Engineer: The target is the ryanodine receptor Ryr from Marinilabiliales, possibly a single domain of it: MNEKLDTKLIELIAEKIHEKWMQKRIEEGWTFGPERNDTKKQNPCLIPYRDLPDSEKEYDRASARETLDALHELGFQVIKRSDKHSKL

The starting nanobody, numbered sequentially along the chain like the target, is: QVQLVESGGGLVQAGDSLRLSCAASGRTFSVFDMGWFRQALGKEREFVAVIDRNGGSTYYTDSVKGRFTISRDNAKNTVYLQMNSLKPEDTAVYYCARFRSGFSGSGYSESDADYWGQGTQVTVSS

Structure prediction before any mutation:
């Protein structure tokens, strides 16, 4: 695996995973609260990914890693197209 | 794909002990909190125990405190539930679960889990 691509890609995917989780919670009626309260449907992680504590980001990063591992197991390889980006 | 496979269930007498194991696939096991739920016949599935990713924090439902111990071995990708002083009321299918986020001091619900095992039956006769 290309460690530089993996690190940046993991962050991008982790942010998307968090955004999808937030969308689902909001659709179910959850809002931000400083402490988790299931009765009031309040959760302190209903904030942007960049504002999450690093310890909370690690859950999303691990899930992102699992996604990349699954792609590899299925015979795919992820390659950044950055060399083509500069030709825009 | 992450798979969770429980084992160690069986038929035992009241007062006996059992140890359940849950083997997880994949290389991300050590990042996630792990736990156990159970479902008795005719009841909703209920939370039993959780252990954080480092093994430093645990939380138990009240009915099992002091009798059950959750532990994990990250080198073996395995979480355990040691069940002592079993009662007929502990009879249930026991499910291993992996949680997608850390707990915040109030325990875990089913909505916090992203992967489940198929369950192992524990039957405690009187």

Analyst: All structures and binding changes here are computed predictions, unconfirmed by measurement.

Engineer: What does R53D+R98F+R100Q+S104L do to the nanobody?

Analyst: In CDR2, R53 hydrogen-bonds to the backbone of target S55 and rests on Y59. In CDR3, R98 forms a salt bridge with target E66, R100 lies against W21, and S104 grazes R36. The variant ranks worse than the start and has no reliable pose. Removing three arginines may be costly on this acidic surface, but the mutations' effects can't be separated.

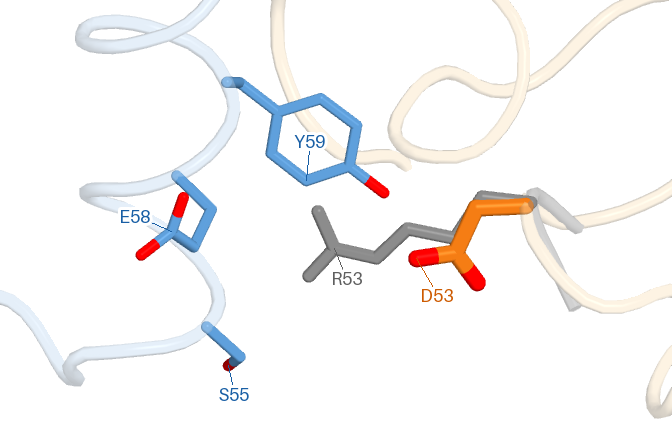
R53D overlaid on the earlier pose near target S55, E58 and Y59, with the old side chain gray, the new one orange and target residues blue. Only one of the repeated predictions is pictured each time, with dashes for its possible hydrogen bonds; only those that persist from model to model count as bonds in the text.

Engineer: And R98F alone?

Analyst: This replaces the arginine paired with target E66. The predicted effect is negative, and the binder's placement becomes uncertain. Phenylalanine offers no charge to a carboxylate, which probably explains it.

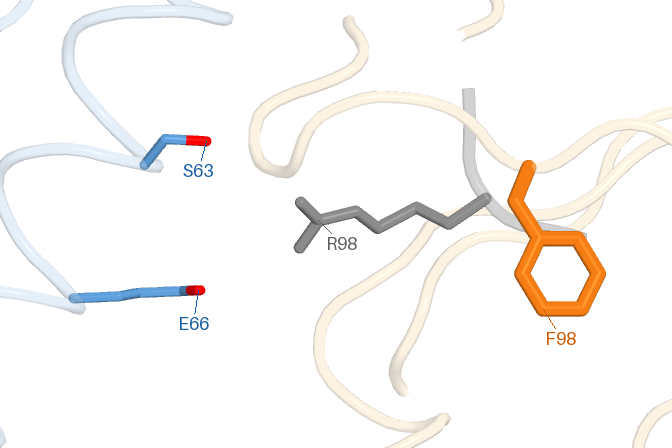
R98F with target S63 and E66.

Engineer: What about F103A in CDR3?

Analyst: F103 has no consistent contact with the target. The variant ranks about level with the start, which remains the current lead. Alanine just brushes target R36 and E56, so the ring seems dispensable.

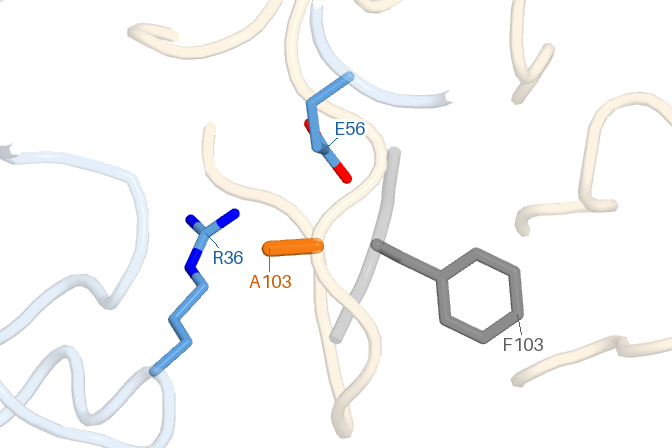
F103A with target R36 and E56.

Engineer: How does R98K fare?

Analyst: Lysine keeps the positive charge that R98 presents to target E66. It scores below the current lead, without a dependable pose. Charge alone appears insufficient; arginine's reach and forked hydrogen-bonding tip may matter.

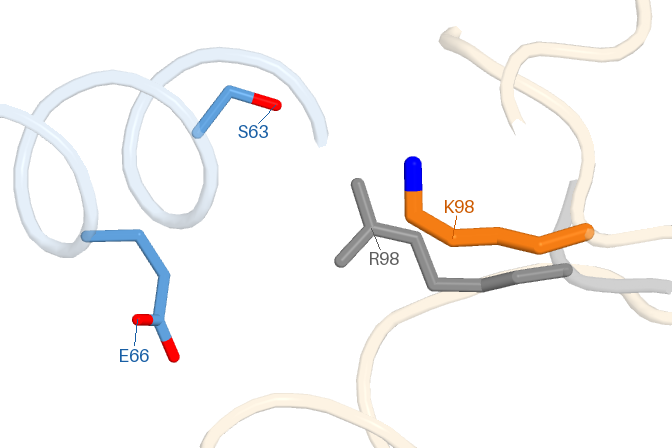
R98K with target S63 and E66.

Engineer: What happens with R100V+S101G+S104P+D112F?

Analyst: All lie in CDR3. R100 rests on target W21, S101 skims E56 and Y59, S104 grazes R36, and D112 forms salt bridges with R25 and R36. The modelled interaction gets weaker, and no clear pose emerges. Lost salt bridges or a loop reshaped by glycine and proline could be responsible.

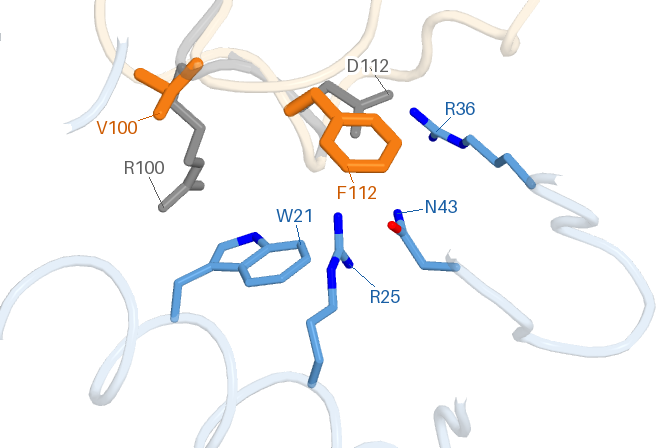
D112F and R100V overlaid on the earlier pose, near target W21, R25, R36 and N43.

Engineer: And R100L by itself?

Analyst: Leucine replaces the arginine lying against target W21. It ranks worse, with its docking unresolved. Perhaps a branched side chain meets tryptophan less well than arginine's flat tip does.

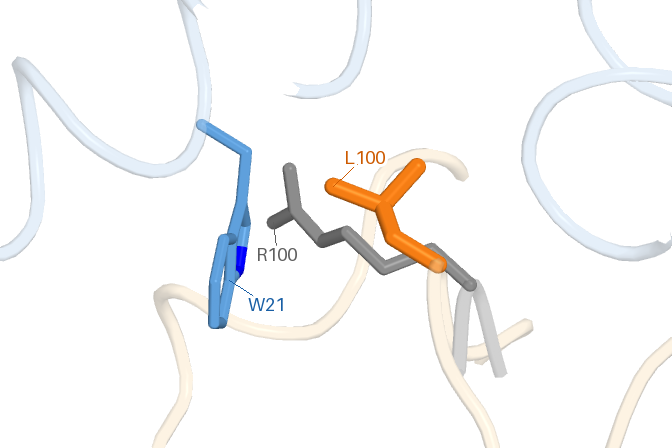
R100L beside target W21.

Engineer: What about T28L+D33L+R53F+S101L?

Analyst: In CDR1, T28 touches target A62 and hydrogen-bonds to E66, while D33 hydrogen-bonds to Y59. R53 contacts target S55 and Y59, and S101 skims E56 and Y59. The predicted effect is negative, with no trustworthy pose. These greasy replacements give up side-chain hydrogen bonds, though none can be blamed individually.

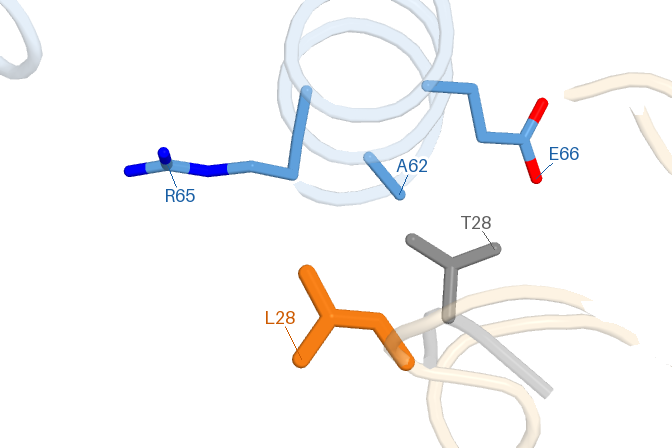
T28L overlaid on the earlier pose, near target A62, R65 and E66.

Engineer: What does Y115V do?

Analyst: Y115, at the end of CDR3, only grazes target E66. The ranking is essentially unchanged, so the start remains the current lead. Valine makes no lasting contact, suggesting this position contributes little.

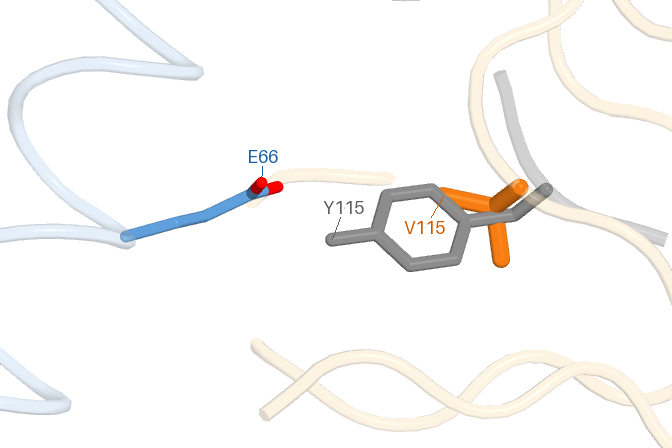
Y115V near target E66.

Engineer: How about G56D+R100F+G102K+F103A?

Analyst: G56 in CDR2 and F103 have no stable target contacts. R100 rests on target W21, and G102 brushes E56 and Y59. This variant scores far above the start and becomes the current lead.

F100 nestles against target I17, W21, Y59 and D60. K102 lies along target W21, C45 and Y59, hydrogen-bonds to H18, forms a salt bridge with D60, and bonds to N43 through its backbone. A103 touches target R36 and P44, with backbone hydrogen bonds to R36 and E56. The binder's D56 makes no steady contact. Elsewhere, binder S101 gains a hydrogen bond to target R36 and V31 reaches Y59, while D33 loses its hold on Y59.

A ring and a long, charged side chain plausibly suit this aromatic pocket containing an aspartate. F103A alone was neutral, but no single mutation can be credited.

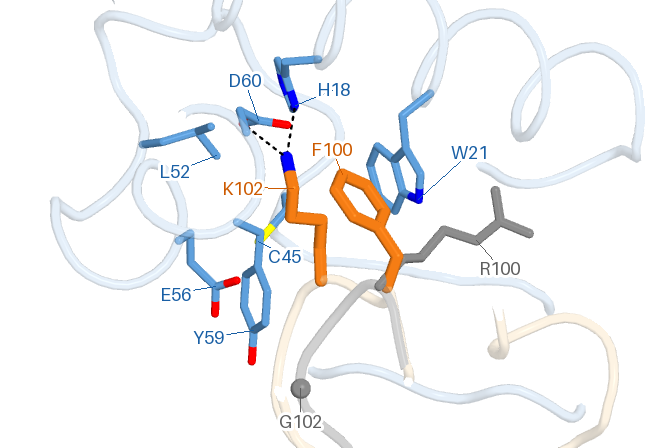
G102K and R100F, with the old binder overlaid on the new pose, among target H18, W21, C45, Y59 and D60.

Engineer: From there, what does V31I+D33A+F100R+A103D do?

Analyst: V31 touches target E58, Y59 and A62, and D33 grazes Y59. F100 sits against target I17, W21, Y59 and D60, while A103 contacts R36, P44 and E56. The variant ranks far worse and cannot be placed reliably. Losing the ring or adding an acid near target E56 might contribute, but neither is isolated here.

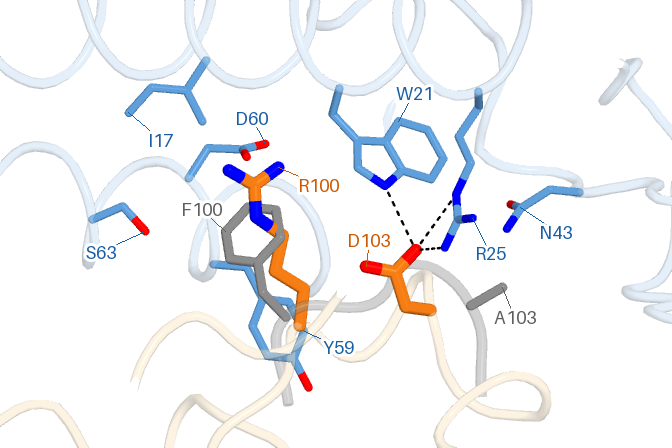
F100R and A103D with target I17, W21, N43, Y59 and D60.

Engineer: And D112E?

Analyst: D112 pairs with target R25 and R36, close to the like-charged D38. The modelled interaction gets stronger, making this the current lead. Glutamate keeps both salt bridges and remains near D38, but also leans on R25, while binder Y108 gains contact with target R36. The extra methylene probably allows a snugger fit.

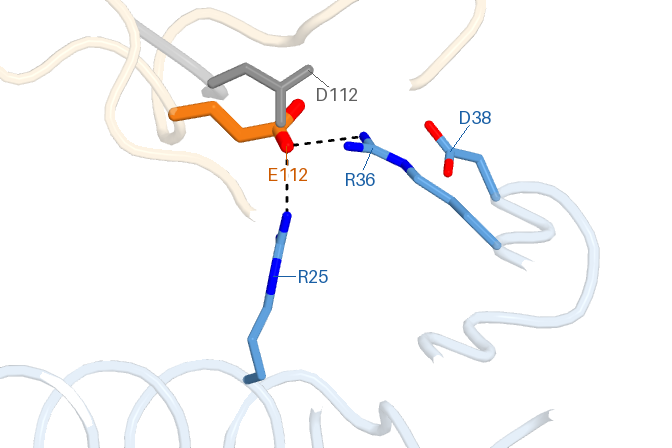
D112E with target R25, R36 and D38.

Engineer: What about K102R?

Analyst: K102 contacts target H18, W21, C45 and N43 and pairs with D60. The predicted effect is strongly negative. Arginine keeps the D60 salt bridge and adds one to target E56, but loses H18, and its backbone bond shifts from N43 to R36. Binder F100 loses contact with target W21 and D60, and A103 loses its bond to R36. The bulkier tip seems to disturb the whole loop's fit.

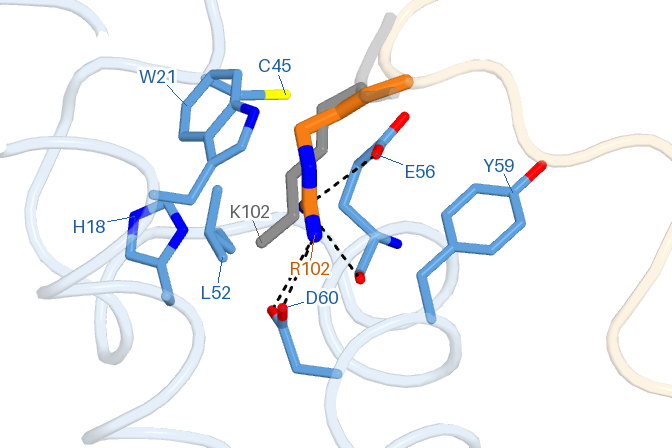
K102R among target H18, W21, C45, E56 and D60.

Engineer: How does R98Y fare?

Analyst: R98 still forms its salt bridge with target E66. Tyrosine scores far below the current lead and leaves the pose uncertain. A hydroxyl apparently can't substitute for arginine's charged tip.

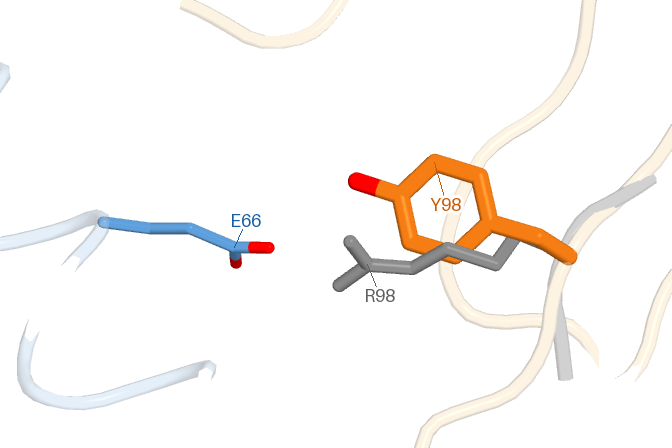
R98Y overlaid on the earlier pose beside target E66.

Engineer: And T28F?

Analyst: T28 touches target A62 and E66, hydrogen-bonding to the latter. The variant ranks better and becomes the current lead. Phenylalanine gives up that bond but spans target A62, R65 and E66. Broader coverage of this helix likely outweighs the loss, even though binder Q1 and V2 lose contacts with target E73 and E66, and R27 sits near the like-charged target R65.

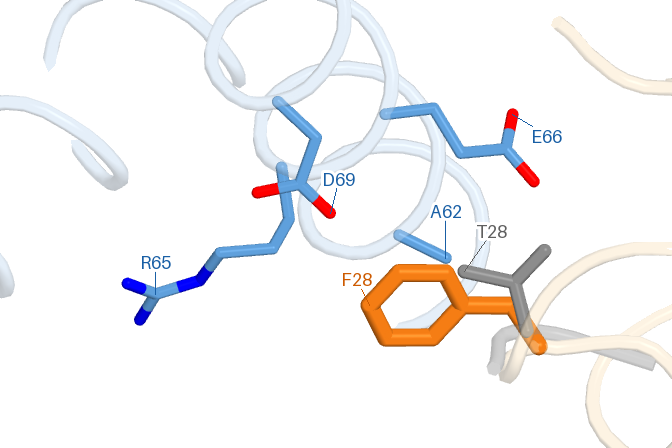
T28F with target A62, R65, E66 and D69.

Engineer: What does F32Y do?

Analyst: F32 in CDR1 rests against target Y59 and A62. The modelled interaction gets weaker. Tyrosine keeps both contacts, while binder S111 loses a backbone hydrogen bond to target K24. The added hydroxyl finds no partner, but the contacts don't clearly explain the decline.

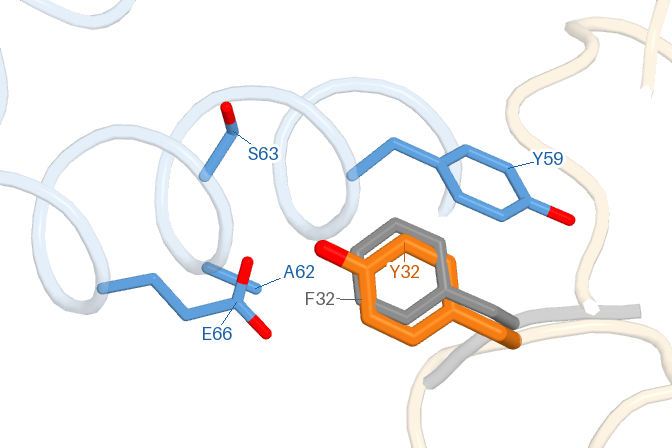
F32Y with target Y59, A62, S63 and E66.

Engineer: And A103D alone?

Analyst: A103 touches target R36 and P44, and its backbone bonds to R36 and E56. The variant ranks far worse. Aspartate retains contact with all three but brings negative charge beside E56, and binder Y108 loses contact with R36. Repulsion is the likely cause.

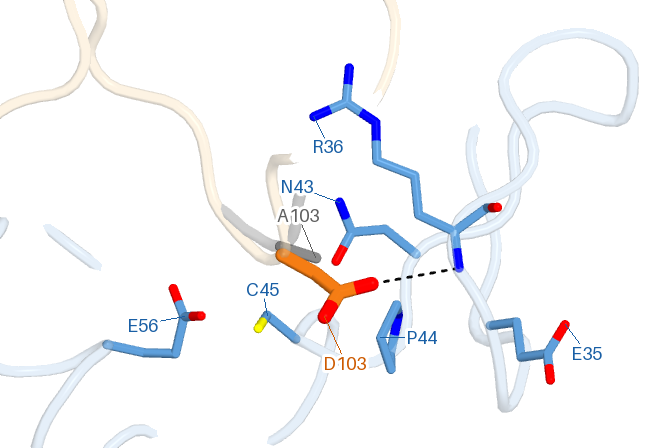
A103D with target R36, P44 and E56.

Engineer: Which design is best overall?

Analyst: The one carrying T28F+G56D+R100F+G102K+F103A+D112E, which ranks far above the start, with moderate confidence in its predicted interface: QVQLVESGGGLVQAGDSLRLSCAASGRFFSVFDMGWFRQALGKEREFVAVIDRNGDSTYYTDSVKGRFTISRDNAKNTVYLQMNSLKPEDTAVYYCARFFSKASGSGYSESEADYWGQGTQVTVSS

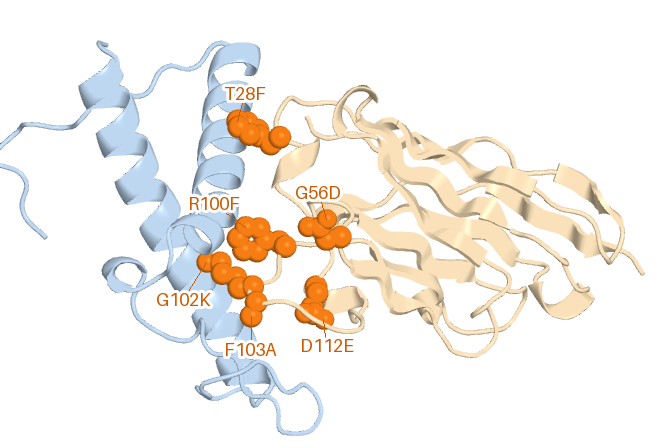
The final complex, with the target pale blue, the binder pale orange and side chains differing from the start as orange spheres.

Engineer: What does this target want from a binder?

Analyst: In CDR3, the predictions favor arginine at 98 for target E66, phenylalanine at 100 against I17, W21 and Y59, and lysine at 102 reaching H18 and D60. Alanine suits 103, where the backbone does the bonding, and glutamate at 112 engages target R25 and R36. In CDR1, they favor phenylalanines at 28 and 32 around target A62. Binder R27 and R53 keep salt bridges to target D69 and E58, though neither is tested alone.

The predictions argue against lysine or aromatics at 98, leucine at 100, arginine at 102, aspartate at 103 and tyrosine at 32. Even when charge is preserved, side-chain length and shape appear to matter.